The target is a low molecular weight protein arginine phosphatase from Caldalkalibacillus.

Target sequence: MKHILFVCTGNTCRSPLAESLLRHKAPELFHVQSAGIAAVEGGAAAEHVQRLLAEQGVQLDHQSQNVSPELMEWADLILTMTAAHQAILQDMYPEKKDTIYPLKKYVDPNCEQVNIMDPFGGDYHIYKFTMEEIDALLEQLKAKHMDE

Starting minibinder sequence: GLSPEERLERAIRRFAERLLRGDPRYRSRAYRYLDEGLLEGAFDLVALYAFRRYGESSPEYRELQEEVRRRYREYRRSQ

Predicted structure:
Amino acid sequence: MKHILFVCTGNTCRSPLAESLLRHKAPELFHVQSAGIAAVEGGAAAEHVQRLLAEQGVQLDHQSQNVSPELMEWADLILTMTAAHQAILQDMYPEKKDTIYPLKKYVDPNCEQVNIMDPFGGDYHIYKFTMEEIDALLEQLKAKHMDE
Amino acid sequence: GLSPEERLERAIRRFAERLLRGDPRYRSRAYRYLDEGLLEGAFDLVALYAFRRYGESSPEYRELQEEVRRRYREYRRSQ
């Protein structure tokens, strides 16, 4: 099984959504974790994330954590929410640079808009839009790895 | 008056100026992101540096997170 690490800034919004959704969609293909560039350790996912995942029947088991050498070594593929996340991680972990991609770019190499908007500070509908975008990308990710 | 986006940009720029003084490479990259309107990327760089240099419990890191996240909420509400 492929080890996937999702990375966003705080590990409370986008990356817990991606982690929980992918684990739900394809537990037979992937082991999944998430982390932040600048998280507060041990925090809960945002309330809108908790609500959205509960509404979808998707289990959420989350404590915010920072990217670490241990997580980077554990991961086979690191999928970031933005190109800036990718650039920062590649600078920090140059030996892993070829395993770090923005999620959008990884599933669609020709995409022009590579960043997934940070819903932080927004309402339920902003979070739902973000979840739906991530969900569609994760279907493409699953399809990309089905022959493995 | 400044727009919520301009207030957010200026907050991140002030922290980049103050907190990245010791690392010109990170500082230049943060300024480039700010000049390009990539506010999250600029915040990520400042936050990473503050975390690594001062630690999660430091006044520097906490002040950065508090001020910028407050401005980010204001900006998001204005959208």
């Amino acid at each position: 099984m492929k080890h996937i690490l999702f990375v966003c800034t705080g590990n409370t919004c986008r990356s817990p959504l991606a982690e929980s959704l992918l684990r739900h969609k394809a537990p037979e293909l992937f082991h999944v974790q998430s982390a932040g560039i600048a998280a507060v350790e041990g925090g809960a996912a945002a309330e809108h994330v908790q609500r959205l995942l509960a509404e979808q029947g998707v289990q959420l088991d989350h404590q915010s954590q920072n990217v670490s050498p241990e997580l980077m070594e554990w991961a086979d593929l690191i999928l970031t929410m933005t190109a800036a996340h990718q650039a920062i991680l590649q600078d920090m972990y140059p030996e892993k640079k070829d395993t770090i991609y923005p999620l959008k770019k990884y599933v669609d190499p020709n995409c022009e808009q590579v960043n997934i908007m940070d819903p932080f500070g927004g309402d339920y509908h902003i979070y739902k839009f973000t979840m739906e975008e991530i969900d569609a990308l994760l279907e493409q990710l699953k399809a990309k790895h089905m022959d493995e | 008056g400044l727009s919520p986006e301009e207030r957010l940009e200026r907050a991140i720029r002030r922290f980049a100026e103050r907190l990245l003084r010791g690392d010109p490479r990170y500082r230049s990259r943060a300024y480039r992101y700010l000049d390009e309107g990539l506010l999250e990327g600029a915040f990520d760089l400042v936050a990473l540096y503050a975390f690594r240099r001062y630690g999660e419990s430091s006044p520097e890191y906490r002040e950065l997170q508090e001020e910028v996240r407050r401005r980010y909420r204001e900006y998001r509400r204005s959208q």

Every structure and every effect on binding described here is a computer prediction, not a measurement.

Q: What does L48K + R69Q do to the starting design? The binder's Leu48, in helix 3, rests against the target's Ile37 and Met92, and its Arg69, in helix 4, lies against the target's Phe120.

A: The pair is expected to hurt badly, and the variant cannot be placed reliably on the target. Lysine brings a charge to a greasy patch and glutamine offers an aromatic ring less surface than arginine does, so either could be responsible.

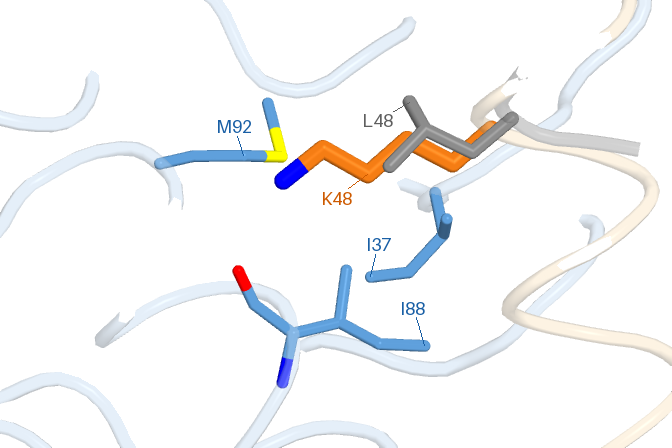
L48K, laid onto the earlier pose near Ile37, Ile88 and Met92, with the old side chain gray, the new one orange and target residues blue. Each close-up shows one of several predicted models, with close polar atoms joined by dashes; only those that persist from model to model count as bonds in the text.

Q: How does Y26R + D44L fare? The binder's Tyr26, in helix 2, grazes the target's Asp91 and Met92. Its Asp44, in helix 3, hydrogen-bonds to the target's Thr9 and His85 and sits against Ile88.

A: It is expected to hurt greatly, leaving the binding mode uncertain. Leucine matches aspartate roughly in size but has no hydrogen-bonding side chain, a plausible cause, though Arg26 may contribute.

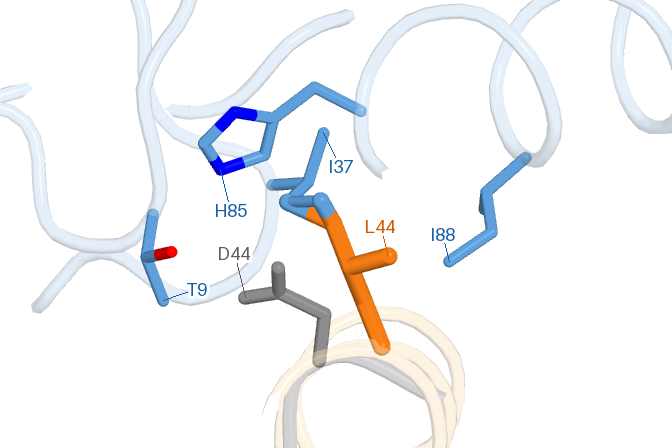
D44L beside the target's Thr9, Ile37, His85 and Ile88.

Q: What about F43L + D44Q? The binder's Phe43 leans on the target's Thr9, which neighboring Asp44 also hydrogen-bonds.

A: This variant is expected to hurt severely, and no dependable pose emerges. Glutamine can hydrogen-bond but is longer than aspartate and uncharged, while leucine is smaller than phenylalanine. Together they may spoil the fit around Thr9.

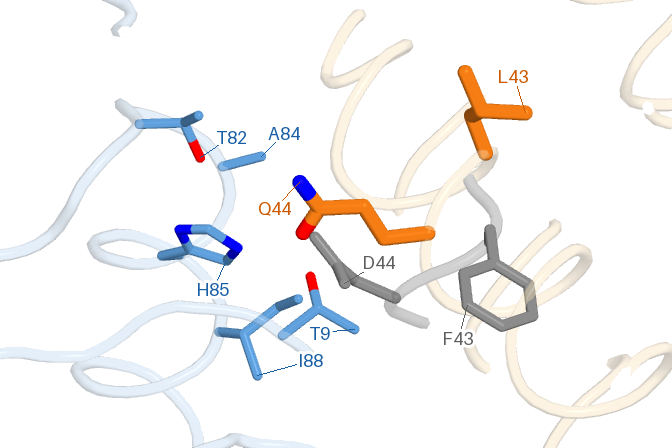
D44Q and F43L near the target's Thr9, Ala84, His85 and Ile88.

Q: What follows from D44W + R69I? These replace the binder's aspartate at the target's Thr9 and His85, and its arginine at Phe120.

A: They are expected to hurt by a wide margin, and the complex becomes doubtful. Tryptophan may be too bulky for the aspartate's place, and isoleucine lacks arginine's reach.

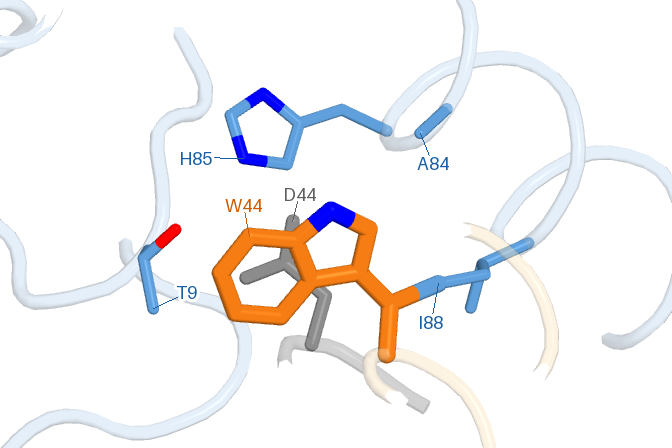
D44W among the target's Thr9, Ala84, His85 and Ile88.

Q: What happens with E40K + E56K? The binder's Glu40, in helix 3, hydrogen-bonds to the target's Thr9 and forms a salt bridge with Arg14, although the like-charged Asp118 is close. Its Glu56, in a loop, hydrogen-bonds to the backbone of the target's Glu41.

A: The two charge reversals are expected to hurt heavily, with no trustworthy docking. Lys40 would face Arg14 with a like charge, which probably outweighs any attraction to nearby acids. The share due to Lys56 is unknown.

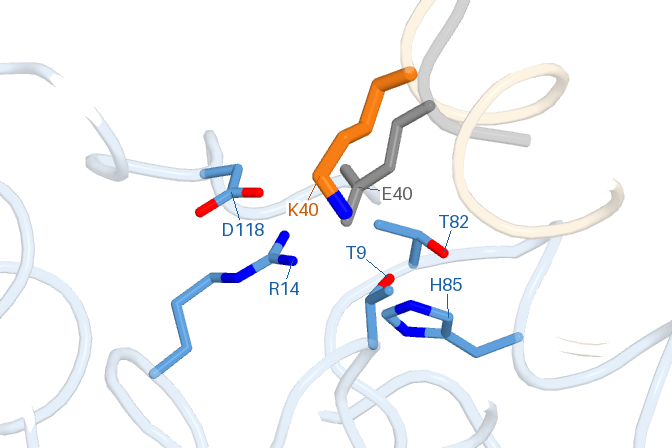
E40K, laid onto the earlier pose, near the target's Thr9, Arg14 and Asp118.

Q: And F51A + R52N? In helix 3, the binder's Phe51 lies against the target's Asn66, and its Arg52 against Met92.

A: This is expected to hurt a great deal, and the binder's position is unresolved. Both replacements are much shorter, so they probably give up contact surface.

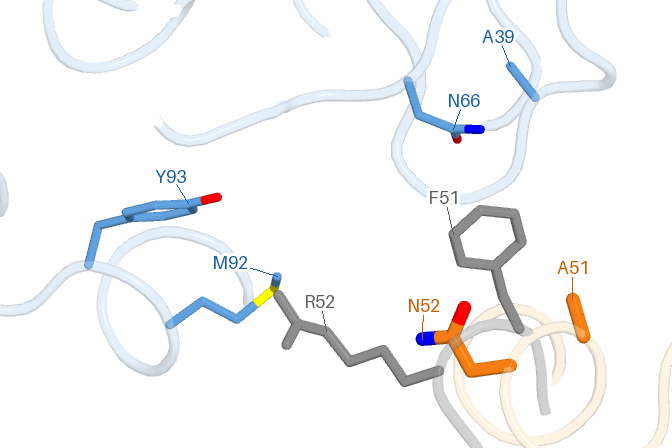
F51A and R52N near the target's Ala39, Asn66, Met92 and Tyr93.

Q: How does L48F + F51E compare? The binder's Leu48 meets the target's Ile37 and Met92, and its Phe51 meets Asn66.

A: It is expected to hurt, though by less than the earlier variants, and again the pose is unreliable. A rigid ring may fit poorly where leucine sat, or glutamate may be a poor partner for the loops nearby. The starting design remains the best design so far.

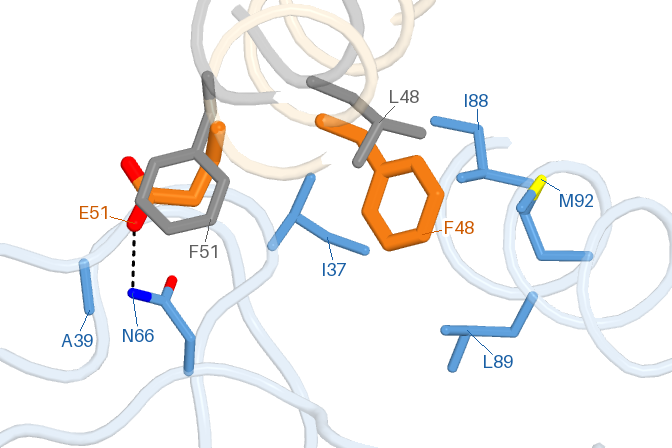
L48F and F51E near the target's Ile37, Asn66, Ile88 and Met92.

Q: What does F51R + R76K do? The binder's Phe51 rests on the target's Asn66. Its Arg76, in helix 4, lies along the target's Met117, Gly121 and Gly122 and hydrogen-bonds to the backbone of Asp118.

A: The pair is expected to help greatly, and both edits are carried forward in the best design so far. Arg51 keeps the contact with Asn66 and adds hydrogen bonds to it and to the Ile37 backbone. Lys76 retains the Asp118 backbone bond and the Gly121 contact, while the binder's Glu56 now sits near the like charge of the target's Glu41.

A long hydrogen-bond donor at 51 plausibly suits exposed loops better than a nonpolar ring, but neither edit is tested alone.

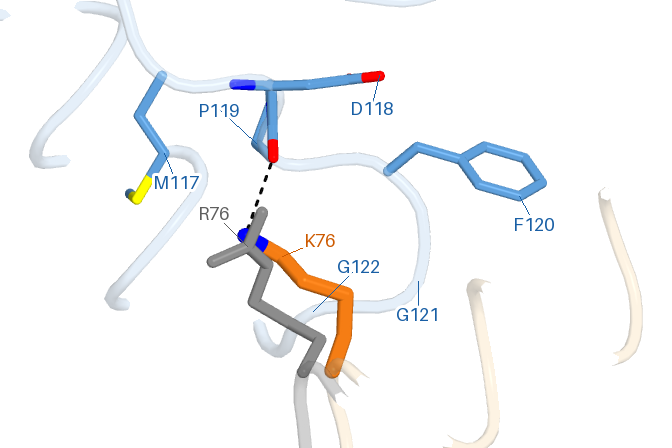
R76K beside the target's loop from Met117 to Gly122.

Q: On this new background, what does D44L + R69V do? The binder's Asp44 bonds to the target's Thr9 and His85 and touches Ile37 and Ile88. Its Arg69 now hydrogen-bonds to the target's Ala38 backbone as well as lying against Phe120.

A: It is expected to hurt sharply, and no convincing complex forms. Both edits remove hydrogen-bonding groups, and valine is probably too short to span Ala38 and Phe120.

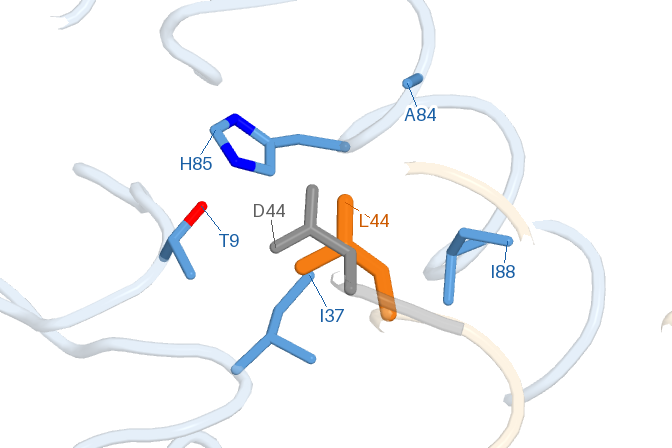
D44L near the target's Thr9, Ile37, His85 and Ile88.

Q: What of Y26R + R52V? The binder's Tyr26 only brushes the target's Asp91 and Met92, and its Arg52 now only brushes Met92.

A: These edits are expected to hurt badly, leaving the docking in doubt. Such faint contacts do not explain the loss. Valine is a poor helix former, so an effect on the binder's own fold is possible.

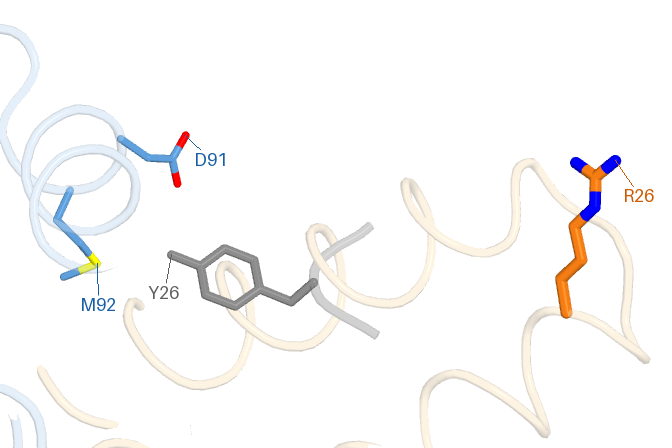
Y26R, laid onto the earlier pose, near the target's Asp91 and Met92.

Q: How does D44L + Q65N turn out? The binder's Asp44 bonds to the target's Thr9 and His85. Its Gln65, in helix 4, bonds to the target's Ala38 backbone and touches Val40.

A: The variant is expected to hurt greatly. Leu44 nestles against Thr9, Ile37, His85 and Ile88 without hydrogen bonds, and the shorter Asn65 makes no lasting contact. The binder's Tyr33 also leaves the target's Ala84, and its Lys76 leaves Gly121. Filling the space apparently cannot make up for the lost polar bonds.

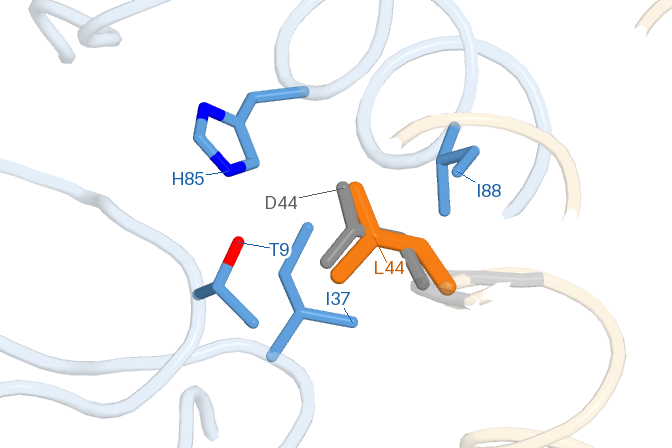
D44L against the target's Thr9, Ile37, His85 and Ile88.

Q: What comes of E40R + R51M? The binder's Glu40 pairs with the target's Arg14 and bonds to Thr9, while its Arg51 bonds to Asn66 and the Ile37 backbone.

A: This pair is expected to hurt severely, with no settled placement. Like lysine earlier, arginine at 40 would confront Arg14 with a positive charge. Methionine at 51 keeps much of the length but loses the hydrogen-bond donors, so both edits may cost something.

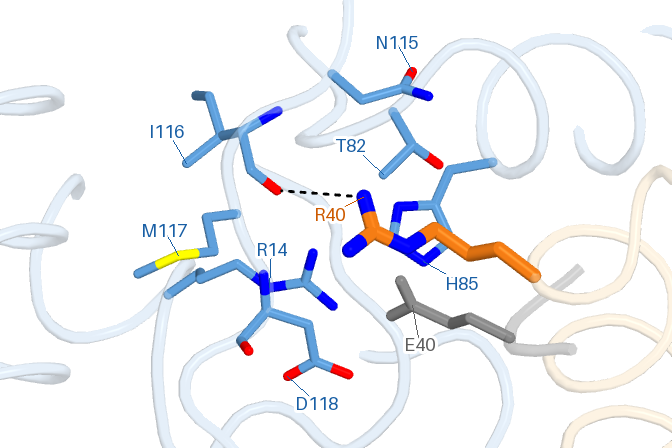
E40R near the target's Arg14, Thr82, His85 and Asp118.

Q: What is the effect of Q65R + K76R? The binder's Gln65 bonds to the target's Ala38 backbone and touches Val40. Its Lys76 bonds to the Asp118 backbone and touches Gly121.

A: It is expected to make little difference, and neither edit is kept. Arg65 only skims Ala38 and Val40, while Arg76 keeps the backbone bond and regains Met117 and Gly122. Either both positions tolerate these swaps, or a loss at one offsets a gain at the other.

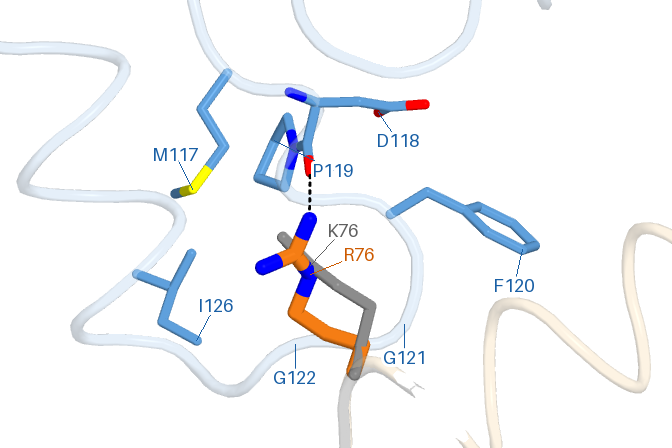
K76R along the target's Met117, Asp118, Gly121 and Gly122.

Q: What about Y33S + R69V? The binder's Tyr33, in helix 2, rests on the target's Ala84, and its Arg69 reaches both Ala38 and Phe120.

A: Together they are expected to hurt heavily, and the pose cannot be trusted. Both smaller side chains probably fall short of their partners, and valine cannot make the hydrogen bond to Ala38.

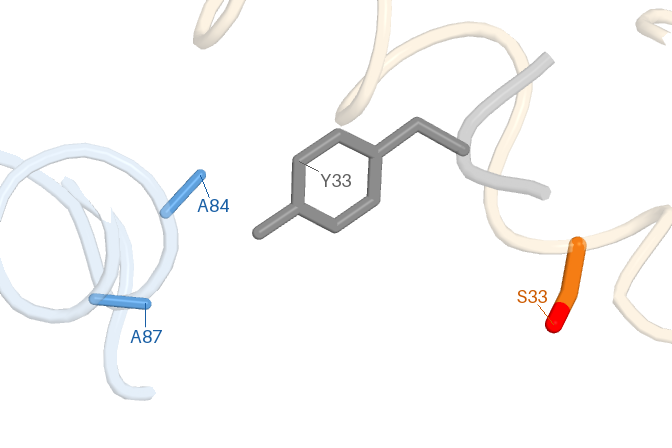
Y33S, laid onto the earlier pose, near the target's Ala84 and Ala87.

Q: How does Y26M + L48R fare? The binder's Tyr26 lightly touches the target's Asp91 and Met92, and its Leu48 sits against Met92.

A: It is expected to hurt a great deal, with no clear binding mode. Arginine at 48, like lysine, puts a charge by a hydrophobic patch. Losing the ring at 26 may matter too.

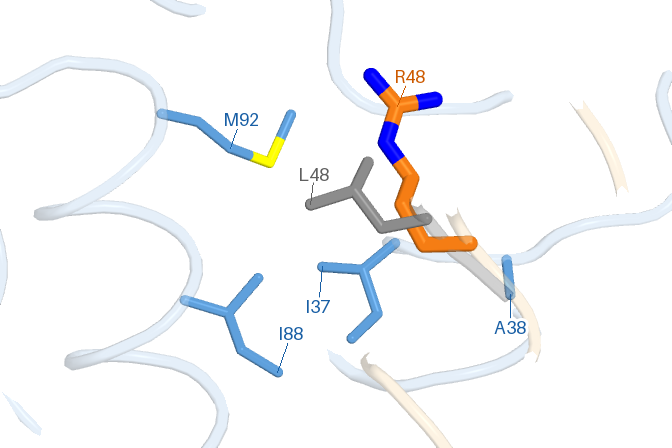
L48R near the target's Ile37, Ala38, Ile88 and Met92.

Q: What does F43M + R69M do? The binder's Phe43 covers the target's Thr9 and Ala38, and its Arg69 bonds to the Ala38 backbone and lies against Phe120.

A: The pair is expected to hurt greatly. Met43 hardly reaches Thr9, and Met69 has no stable partner. Other contacts rearrange: the binder's Arg51 gains a bond to the target's Val67 backbone, for example, but its Tyr61 loses one to Ala39. A flexible nonpolar chain seems a poor substitute for these flat groups.

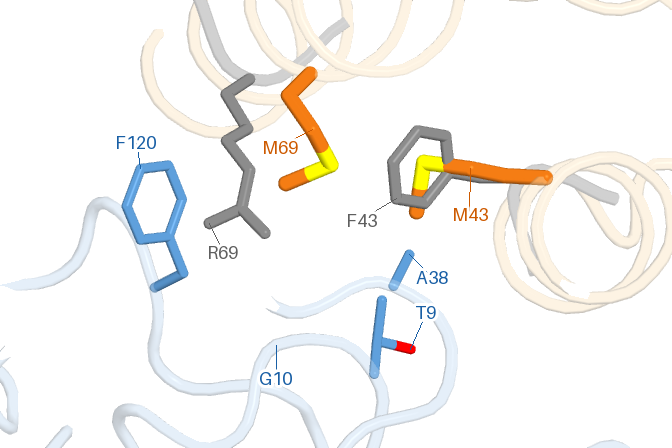
R69M and F43M near the target's Thr9, Gly10, Ala38 and Phe120.

Q: What happens with R25Y + R29K, both in helix 2? The binder's Arg25, which began in a salt bridge with the target's Asp91, now only grazes it, and its Arg29 grazes Ala87.

A: This is expected to help, and both edits join the best design so far. Tyr25 hydrogen-bonds to Asp91, Lys29 has no persistent target contact, and the binder's Ala47 now touches the target's Ala38. The stiffer tyrosine may hold its donor in place better than arginine, although the edits are not tested separately.

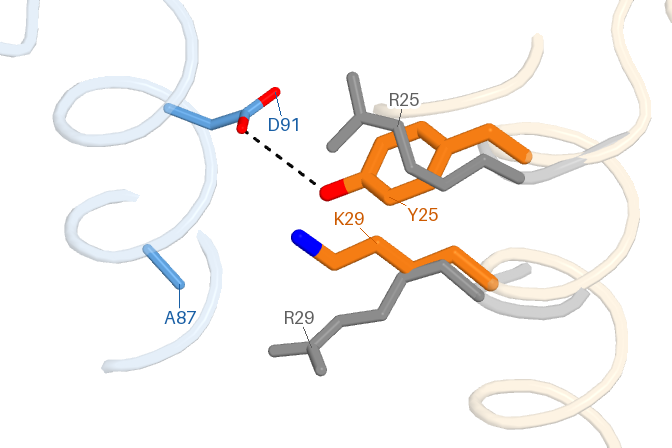
R29K and R25Y near the target's Ala87 and Asp91.

Q: And L34I + P59R? Neither the binder's Leu34, in helix 2, nor its Pro59, in helix 4, has a regular contact with the target.

A: They are expected to hurt badly. The new residues also stay off the target, yet the interface shifts. The binder's Tyr26 and Tyr49 settle against Met92, while its Asp44, Tyr61 and Gln65 lose contacts with Ile88, Ala39 and Val40, respectively. The cause is unclear, but may be a change in how the binder's helices fit together.

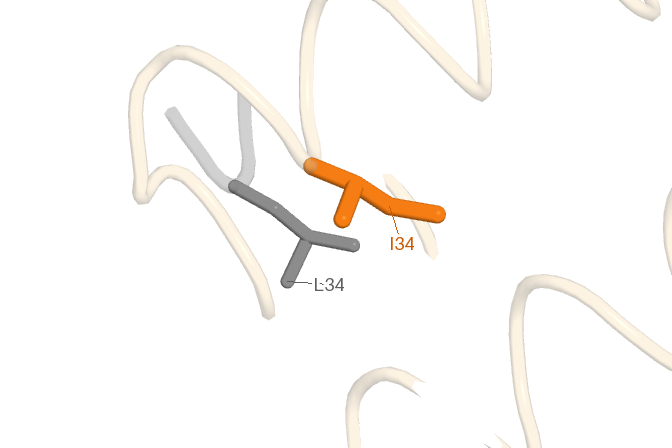
L34I, with no target residue close enough to be drawn.

The best design overall carries R25Y + R29K + F51R + R76K. It is predicted to bind far better than the starting design, with a confidently modelled interface.

Final sequence: GLSPEERLERAIRRFAERLLRGDPYYRSKAYRYLDEGLLEGAFDLVALYARRRYGESSPEYRELQEEVRRRYREYKRSQ

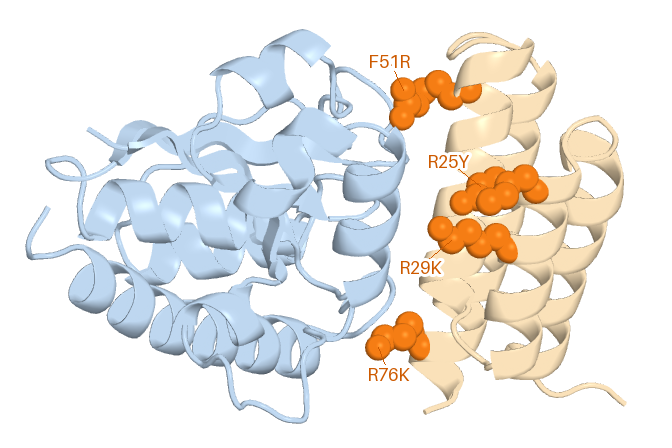
The final complex, with the target pale blue, the binder pale orange and the side chains that differ from the start as orange spheres.

Because the edits come in pairs, preferences at single positions are inferences. In the binder's helix 3, the predictions favor acids at 40 and 44: glutamate facing the target's Arg14, and compact aspartate bonded to Thr9. They favor phenylalanine at 43 over Thr9 and Ala38, leucines at 45 and 48 against Ile88 and Met92, and arginine at 51 reaching Asn66 and the Ile37 backbone.

In helix 4, they favor side chains that reach the target's exposed backbone: Tyr61 to Ala39, Gln65 and Arg69 to Ala38, and lysine or arginine at 76 to Asp118. The binder's Arg69, Tyr72 and Arg73 gather around the target's Phe120, and in helix 2 its Tyr25 offers a hydrogen bond to Asp91.

The predictions argue against positive charge at 40 or 48, against replacing Asp44 or Arg69, and against shrinking side chains that reach the target. Even binder residues with little or no target contact, such as Tyr26, Leu34 and Pro59, cannot be assumed free to change.